Biochemist: An arginine juts from a strand at this site on D-aminoacyl-tRNA deacylase from flowering plants (Mesangiospermae). The binder is a nanobody, and numbering runs sequentially along each chain, with no antibody scheme.

Target: MRAVVQRVASASVEVEGRIVSEIGPGLLVLVGLHESDSDSDADYICRKVLNMRLFPNENTGKGWDQNVMQRNYEVLLVSQFTLYGILKGNKPDFHVAMPPQMAKPFYASLVERFQKSYNPSAIKGSTE

Starting nanobody: EVQLVESGGGLVQPGGSLRLSCAASGFFLSIAVMSWVRQAPGKGLEWIGEIYGGGSTNYNPSLKSLVTISRDNSKNTLYLQMNSLRAEDTATYYCTAEFGFGIDDDELLLYWGQGTTVTVSS

Modelled complex:
Amino acid sequence: MRAVVQRVASASVEVEGRIVSEIGPGLLVLVGLHESDSDSDADYICRKVLNMRLFPNENTGKGWDQNVMQRNYEVLLVSQFTLYGILKGNKPDFHVAMPPQMAKPFYASLVERFQKSYNPSAIKGSTE
Amino acid sequence: EVQLVESGGGLVQPGGSLRLSCAASGFFLSIAVMSWVRQAPGKGLEWIGEIYGGGSTNYNPSLKSLVTISRDNSKNTLYLQMNSLRAEDTATYYCTAEFGFGIDDDELLLYWGQGTTVTVSS
């Protein structure tokens, strides 16, 4: 399992011109699922993302001191199979990415893990 | 290659104003969270503020009335305006660029300039 984490002032997901998920200040998390991923990989990514000290401390002014939960900020999770793209010559290959049939329920369980570990109202993700 | 070069430091009298510049190359400012940080002699790092890709800003509450962060995307340059300078504002000032972070190590993709020194003295 791979994740790319980015601090945002806001972020949204659109499907056919319609916003289906959005957050204010917080983290955009692009998650790539691997065919061999397990519950322990999901647990590791969830704990790591929620506990990373990326935000300034509002009281002390110390940079990179507080995590997303301490700031009461939001998390937008987006499944991104291209994080497991490899090059074969000049052609990308994604054969190690989790198959879509398995990926959908695994991604849904990852979203639930974030919700249980933090706050269901602060975790945004698509079941689609 | 990502590079950040600060300029505009120097000697200034108390009560004066100064604008620092951070010239960026190898990336567009709008794809990063840009920050200003300072270190006074013998002190730890102090975060001044940040500007997001969309232009929204966030400041250290103790400095908010004294500083303004801005940028010029056409020049790929970040600015720090400082007003009503005091001796305690004497420091080396750095700009930083943050692009995001891959999980599996604790390392941020965070780049620092070399710094520019500001001395506030009568």
């Amino acid at each position: 399992m791979r994740a790319v984490v980015q601090r945002v002032a806001s972020a949204s997901v659109e499907v056919e011109g319609r916003i289906v998920s959005e957050i204010g200040p917080g983290l955009l998390v692009l998650v790539g699922l691997h065919e061999s991923d397990s519950d322990s990989d999901a647990d590791y990514i969830c704990r790591k993302v929620l506990n990373m000290r990326l935000f300034p401390n509002e009281n002390t002014g110390k940079g990179w001191d507080q995590n997303v939960m301490q700031r009461n900020y939001e998390v937008l999770l987006v499944s991104q199979f291209t994080l497991y793209g490899i090059l074969k010559g000049n052609k990308p290959d994604f054969h190690v990415a989790m198959p879509p049939q398995m990926a959908k329920p695994f991604y849904a369980s990852l979203v639930e893990r974030f919700q249980k570990s933090y706050n269901p109202s602060a975790i945004k993700g698509s079941t689609e | 290659e990502v590079q950040l070069v600060e300029s505009g430091g120097g000697l200034v009298q108390p009560g004066g104003s100064l604008r620092l510049s951070c010239a960026a190359s190898g990336f567009f400012l709008s794809i990063a969270v840009m920050s200003w940080v300072r270190q006074a002699p013998g002190k730890g790092l102090e975060w001044i503020g940040e500007i997001y890709g969309g232009g929204s800003t966030n400041y250290n509450p103790s400095l908010k009335s004294l500083v303004t962060i801005s940028r010029d995307n056409s020049k790929n340059t970040l600015y720090l305006q400082m007003n009503s300078l005091r001796a305690e504002d004497t420091a080396t000032y750095y700009c930083t660029a943050e692009f995001g972070f891959g999980i599996d190590d604790d390392e941020l993709l965070l780049y620092w300039g070399q710094g520019t020194t500001v001395t506030v003295s009568s």

How do they meet?

Structural biologist: Every structure and outcome here is computed, not measured. That arginine, target Arg7, forms salt bridges with binder Glu50 and Glu98, while binder Tyr52 lies against it. In CDR3, the backbones of Phe101 and Ile103 hydrogen-bond to the target strand at Val5 and Ala3. Binder Val37, Leu110 and Trp112 gather around Trp64 in a target loop.

Biochemist: What would you expect from Y52E/F101W/D104L in the starting nanobody?

Structural biologist: Expect much weaker binding, with no reliable pose. Binder Tyr52 normally covers target Arg7, Val8 and Ala9, Phe101 rests on target Met52, and Asp104 grazes target Met1 and Tyr44. Losing a ring or enlarging one could spoil the fit, but the mutations come together, so the cause stays open.

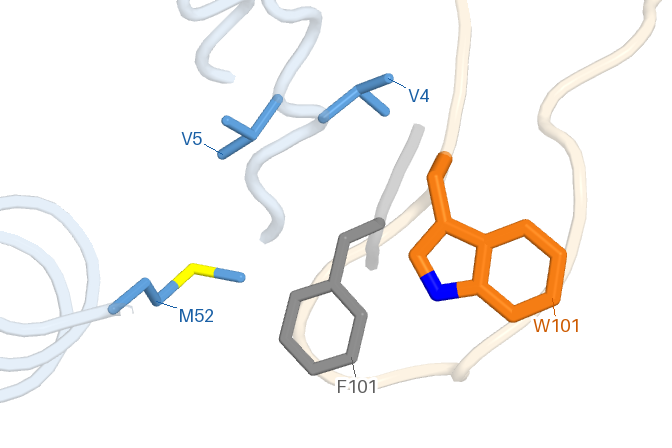
Binder F101W beside target Val4, Val5 and Met52, with the old side chain gray, the new one orange and the target's residues blue. The close-ups each come from a single predicted structure, whose polar contacts are dashed; the text goes by what most predictions agree on, which may be fewer bonds.

Biochemist: Is Y52F/E98D/F99L positive, negative or null for affinity?

Structural biologist: Negative, the prediction says, and the mutant's placement is uncertain. Binder Glu98 reaches target Arg7 and Trp64, which a shorter aspartate may struggle to do. Yet binder Tyr52 also loses its hydroxyl, and Phe99, whose backbone bonds to target Gln6, loses its ring, so either could contribute.

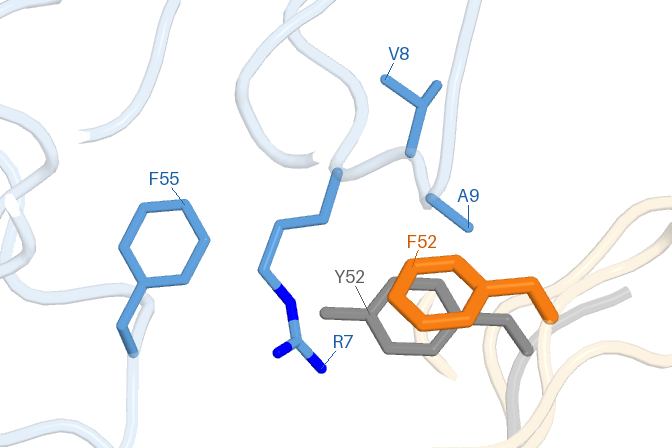
Binder Y52F beside target Arg7, Val8, Ala9 and Phe55.

Biochemist: Would the L108R mutant lose its grip?

Structural biologist: Yes, its predicted grip loosens sharply. Binder Leu108 has no persistent target contact in the starting design, and the mutant has no dependable pose, so the contacts don't explain this.

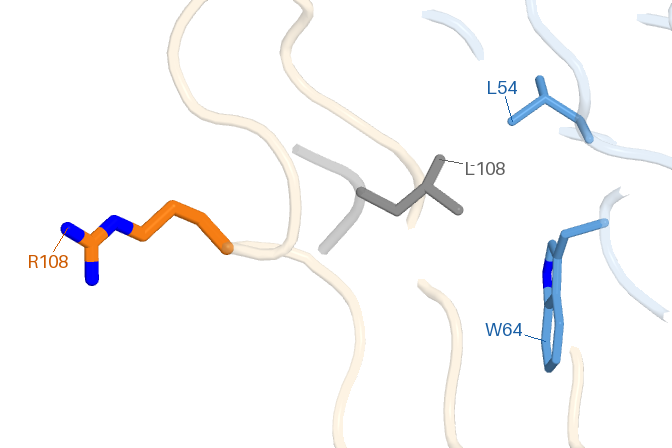
Binder L108R overlaid on the earlier pose, near target Leu54 and Trp64.

Biochemist: What does S56T do to affinity?

Structural biologist: It raises predicted affinity, and this mutant becomes the current lead. In CDR2, Ser56 only brushes target Ala9, whereas threonine packs against it, plausibly through its extra methyl group. Elsewhere, binder Phe101 gains packing on target Val5, while binder Phe99 loses its backbone hydrogen bond to target Gln6.

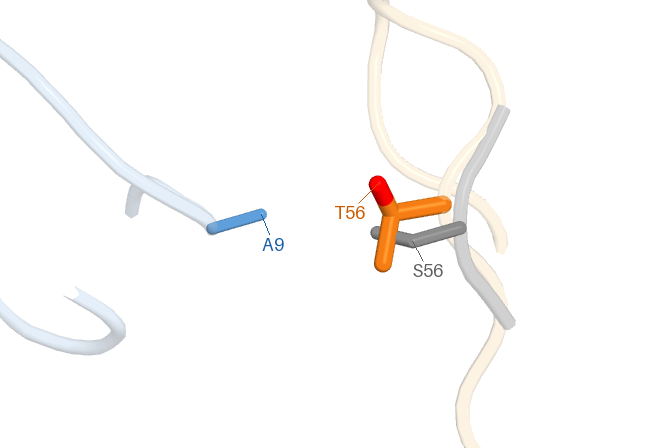
Binder S56T beside target Ala9.

Biochemist: Is F101Y favourable or unfavourable?

Structural biologist: Neither; it looks neutral in the prediction, so the current lead keeps phenylalanine. Tyrosine preserves the backbone bond to target Val5 and packing on Met52 and Leu54, trading Val5 packing for a hydrogen bond to Trp64. Binder Phe99 regains its bond to target Gln6, but binder Leu108 loses the packing it has on target Leu54 in the current lead. Gains and losses may cancel.

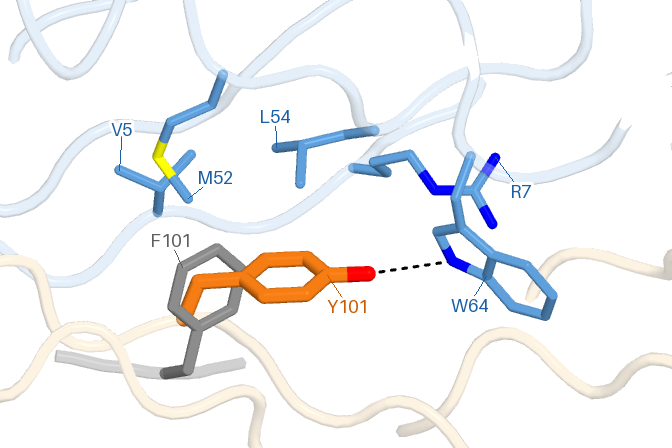
Binder F101Y among target Val5, Arg7, Met52, Leu54 and Trp64.

Biochemist: What should I expect from V33P?

Structural biologist: Expect weaker binding. In the current lead, CDR1's Val33 just skims target Arg7, and proline skims Gln6 and Arg7. The losses lie elsewhere: binder Thr56, Phe101 and Leu108 stop packing on target Ala9, Val5 and Leu54, respectively. Proline's constrained backbone may shift the neighbouring loops.

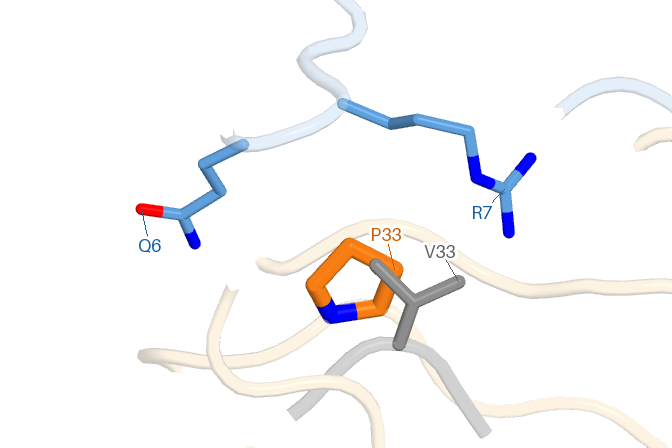
Binder V33P beside target Gln6 and Arg7.

Biochemist: How would you rate Y52G/T56S/D105N for affinity?

Structural biologist: Strongly negative, as predicted, with no trustworthy pose. Glycine removes the binder's ring from target Arg7, Val8 and Ala9, and serine undoes the threonine that packs on Ala9. Binder Asp105 has no lasting contact to lose. The CDR2 mutations are plausible causes, though this mutant isolates neither.

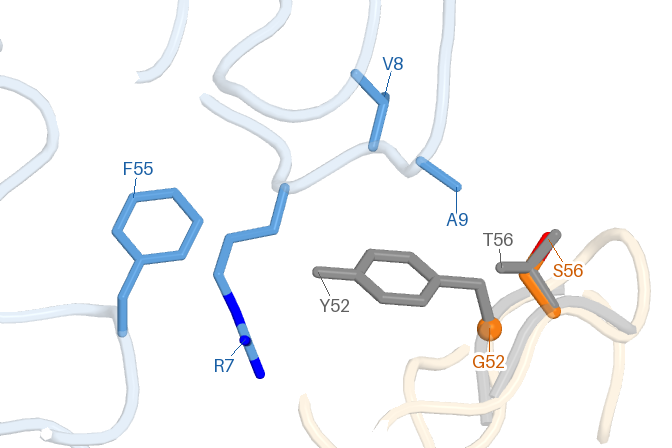
Binder Y52G/T56S overlaid on the earlier pose, near target Arg7, Val8, Ala9 and Phe55.

Biochemist: Would Y52L alone loosen the grip?

Structural biologist: Yes, the computed grip is far looser, and no clear binding arrangement emerges. Leucine is hydrophobic but branched, so it probably cannot replace the flat face that tyrosine lays against target Arg7, Val8 and Ala9.

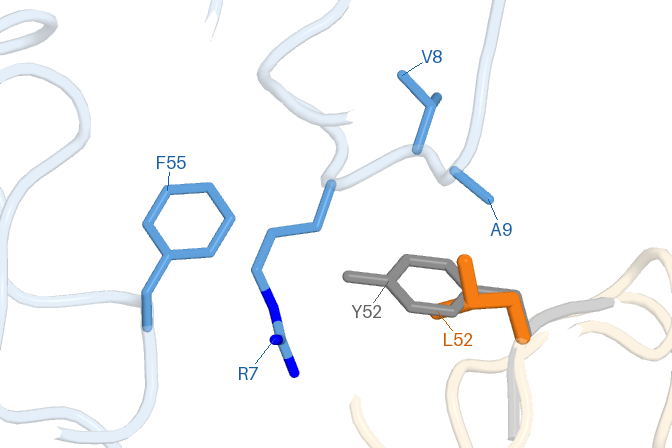
Binder Y52L superimposed on the earlier pose, beside target Arg7, Val8, Ala9 and Phe55.

Biochemist: How does E98W affect affinity?

Structural biologist: It lowers predicted affinity steeply, leaving the pose unresolved. Glu98 in CDR3 pairs with target Arg7 and hydrogen-bonds to target Trp64. Tryptophan has no carboxylate for either job, and its bulk may crowd that junction.

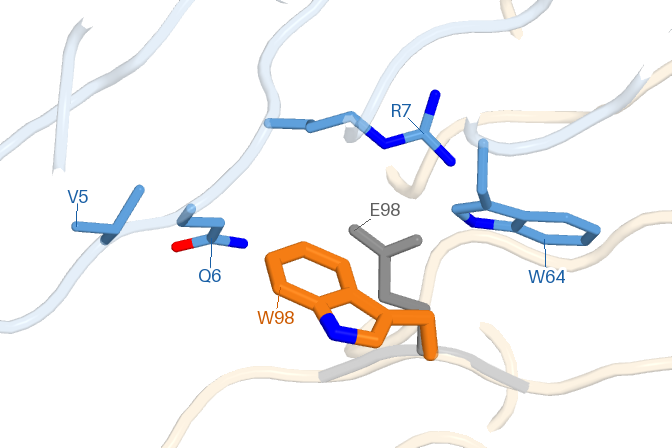
Binder E98W overlaid on the earlier pose, near target Val5, Gln6, Arg7 and Trp64.

Biochemist: Would you call G102F favourable or unfavourable?

Structural biologist: Highly favourable for predicted binding, and it joins S56T in the current lead. Gly102 in CDR3 hardly meets target Ala3 and Val4, while phenylalanine packs against Val4, probably covering hydrophobic surface that glycine leaves open. Binder Phe99 recovers its backbone bond to target Gln6, and binder Phe101 exchanges packing on target Val5 and Leu54 for Lys48.

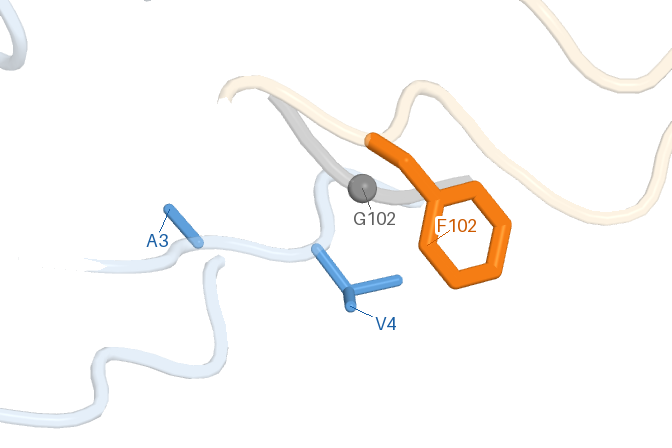
Binder G102F beside target Ala3 and Val4.

Biochemist: What would you expect from Y52G on this background?

Structural biologist: Expect far weaker binding, without a credible pose. Here glycine comes alone, so stripping away the side chain that covers target Arg7, Val8 and Ala9 appears damaging in itself, even with binder Phe102 present. Added loop flexibility might contribute.

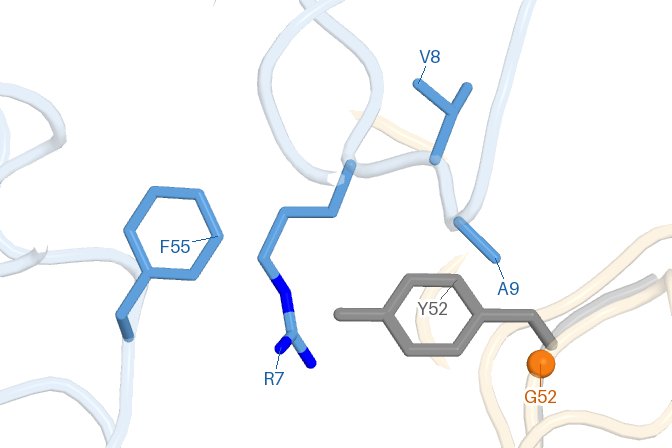
Binder Y52G beside target Arg7, Val8, Ala9 and Phe55.

Biochemist: Positive, negative or null for I103D?

Structural biologist: Strongly negative for computed affinity, and the mutant cannot be placed reliably. Binder Ile103 nestles between target Ala3 and Val5 on the strand, Ile45 and Lys48 on a helix, and Met52. Burying a carboxylate in that largely nonpolar patch is probably costly, despite the nearby lysine.

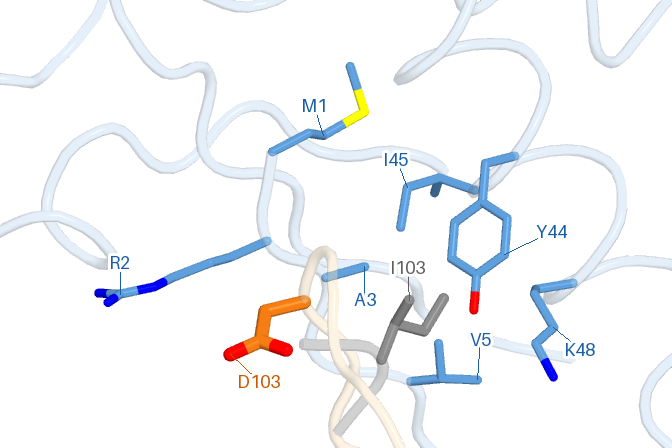
Binder I103D among target Ala3, Val5, Tyr44, Ile45 and Lys48.

Biochemist: Would the nanobody lose grip with L110N?

Structural biologist: Yes, its modelled grip loosens. Leu110 in CDR3 sits against target Trp64, but asparagine makes only glancing contact; a polar amide likely suits the indole less well. In the binder, Trp47 and Asn60 gain packing on target Gly61, while Trp47 loses its backbone hydrogen bond to that glycine.

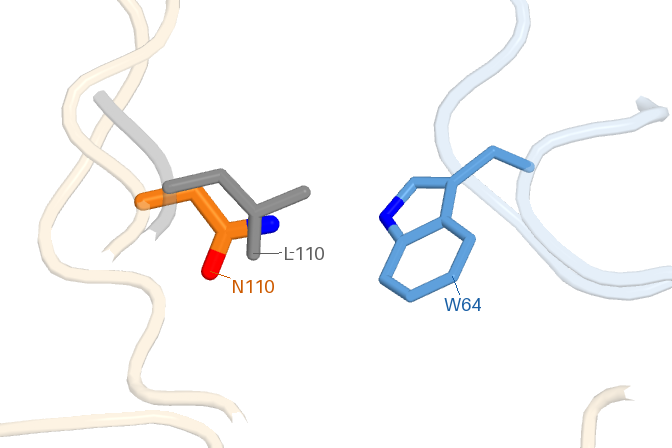
Binder L110N beside target Trp64.

Biochemist: What does Y59K/F102L/I103Y do to affinity?

Structural biologist: It raises predicted affinity, and all three mutations enter the current lead. Binder Tyr103 keeps the backbone bond to target Ala3 and packing on Ala3, Ile45 and Lys48, while exchanging Val5 and Met52 for Met1, Arg2 and Tyr44. Binder Leu102 still covers target Val4, and position 59 has no stable contact before or after. Binder Glu50 and Phe101 gain packing on target Pro56 and Val5, respectively. Tyrosine's longer reach is a plausible explanation, but no mutant separates it from its companions.

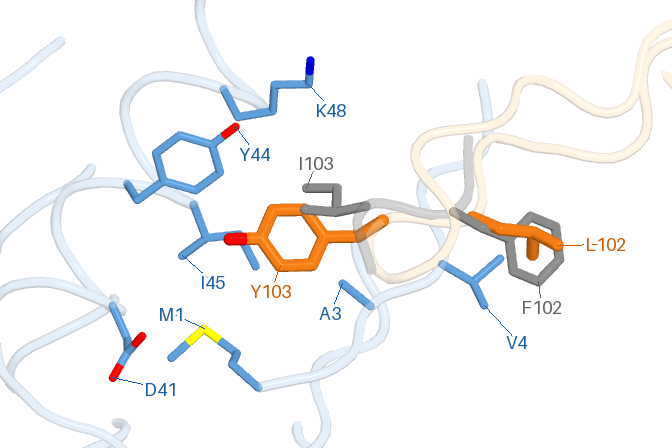
Binder F102L/I103Y among target Met1, Ala3, Val4, Tyr44, Ile45 and Lys48.

Biochemist: With those in place, is Y52L favourable or unfavourable?

Structural biologist: Very unfavourable in the prediction, again with an uncertain pose. The remodelled CDR3 apparently cannot compensate for taking the binder's ring off target Arg7, Val8 and Ala9.

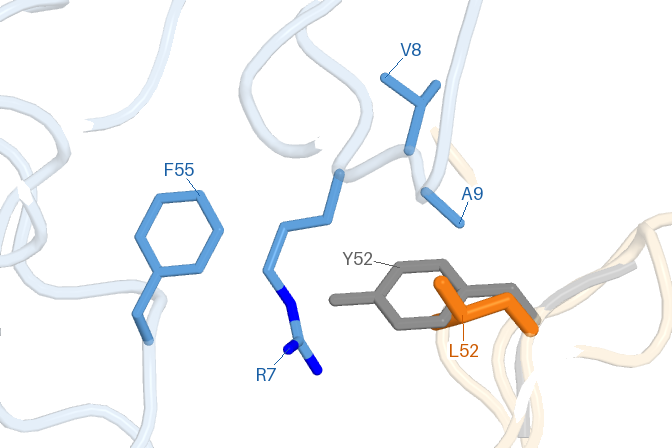
Binder Y52L overlaid on the earlier pose, near target Arg7, Val8, Ala9 and Phe55.

Biochemist: What do you expect with E50M?

Structural biologist: Expect much weaker binding; no convincing complex emerges. Glu50 in CDR2 forms a salt bridge with target Arg7 and leans on target Pro56. Methionine could offer packing but no charge, which suggests that the ion pair matters even with binder Glu98 intact.

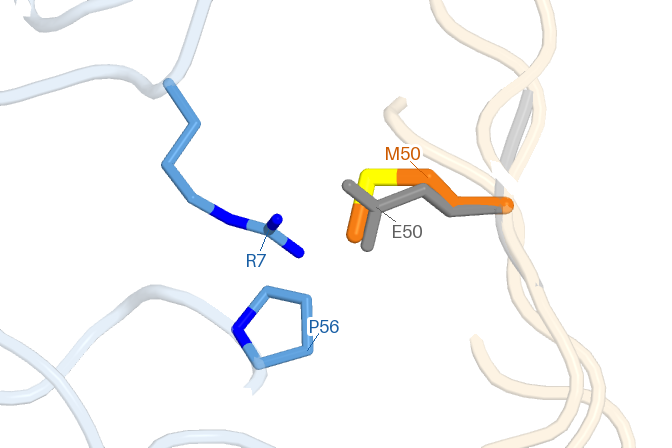
Binder E50M superimposed on the earlier pose, beside target Arg7 and Pro56.

Biochemist: How does S35K/F101Y/L110Y rate?

Structural biologist: Strongly negative for predicted affinity, with no settled pose. Ser35 in CDR1 lightly touches target Arg7 and Trp64, so lysine could bring bulk and repulsion there. Binder Leu110 rests on that tryptophan, where tyrosine may fit poorly. Binder Phe101 contacts target Val5, Lys48 and Met52; F101Y alone looks neutral on an earlier background, which points tentatively to the other mutations.

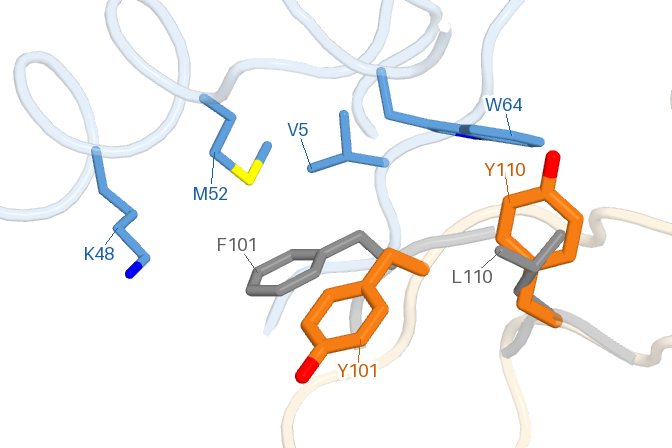
Binder F101Y/L110Y overlaid on the earlier pose, near target Val5, Lys48, Met52 and Trp64.

Biochemist: Would a Y52A mutant lose its hold?

Structural biologist: Yes, its predicted hold weakens greatly, and its position is in doubt. A methyl group presumably cannot span target Arg7, Val8 and Ala9 as tyrosine does. With glycine and leucine faring similarly, the missing aromatic side chain is a likelier explanation than flexibility alone.

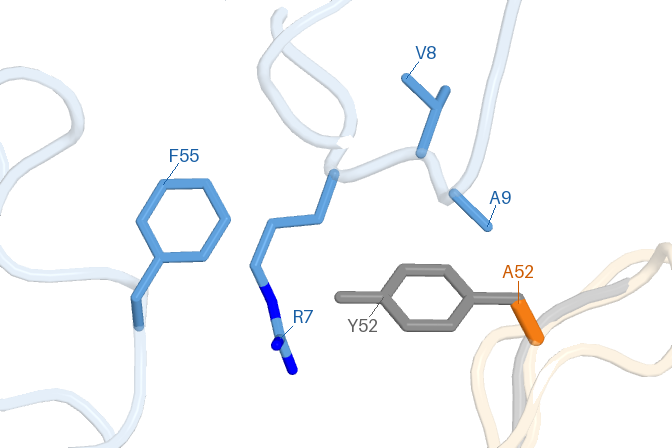
Binder Y52A superimposed on the earlier pose, beside target Arg7, Val8, Ala9 and Phe55.

Biochemist: Which design ranks highest overall?

Structural biologist: The one carrying S56T/Y59K/G102L/I103Y relative to the start. Its predicted binding is far better, and its interface is modelled with confidence.

Its sequence: EVQLVESGGGLVQPGGSLRLSCAASGFFLSIAVMSWVRQAPGKGLEWIGEIYGGGTTNKNPSLKSLVTISRDNSKNTLYLQMNSLRAEDTATYYCTAEFGFLYDDDELLLYWGQGTTVTVSS

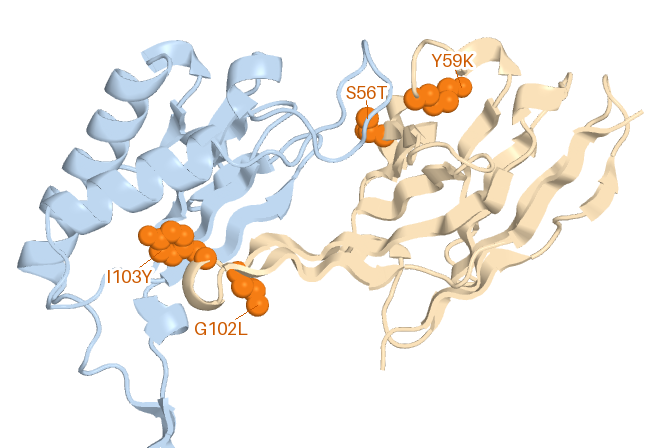
The whole final complex, with the target pale blue, the binder pale orange and side chains that differ from the start as orange spheres.

Biochemist: So what does this target want from a binder?

Structural biologist: Around target Arg7, the predictions favour glutamates at binder positions 50 and 98 and tyrosine at 52, with threonine at 56 against target Ala9. Phenylalanine at 52 and aspartate at 98 appear only in combination, so their individual effects remain unknown.

Along the target strand, they favour backbone pairing from binder positions 101 and 103, supported by substantial side chains: phenylalanine or tyrosine at 101, and a hydrophobic residue at 102 over target Val4. Phenylalanine at 102 helps on its own; the top design combines Leu102 with Tyr103 and Lys59. In that design, binder Asp104 and Asp106 also form salt bridges with target Arg2 and Lys48, respectively.

At target Trp64, they favour nonpolar packing from binder Leu110, alongside framework Val37 and Trp112. In the binder, the predictions argue against proline at 33, aspartate at 103, arginine at 108 and asparagine at 110, and against giving up either acid or the aromatic ring that meets the target's Arg7.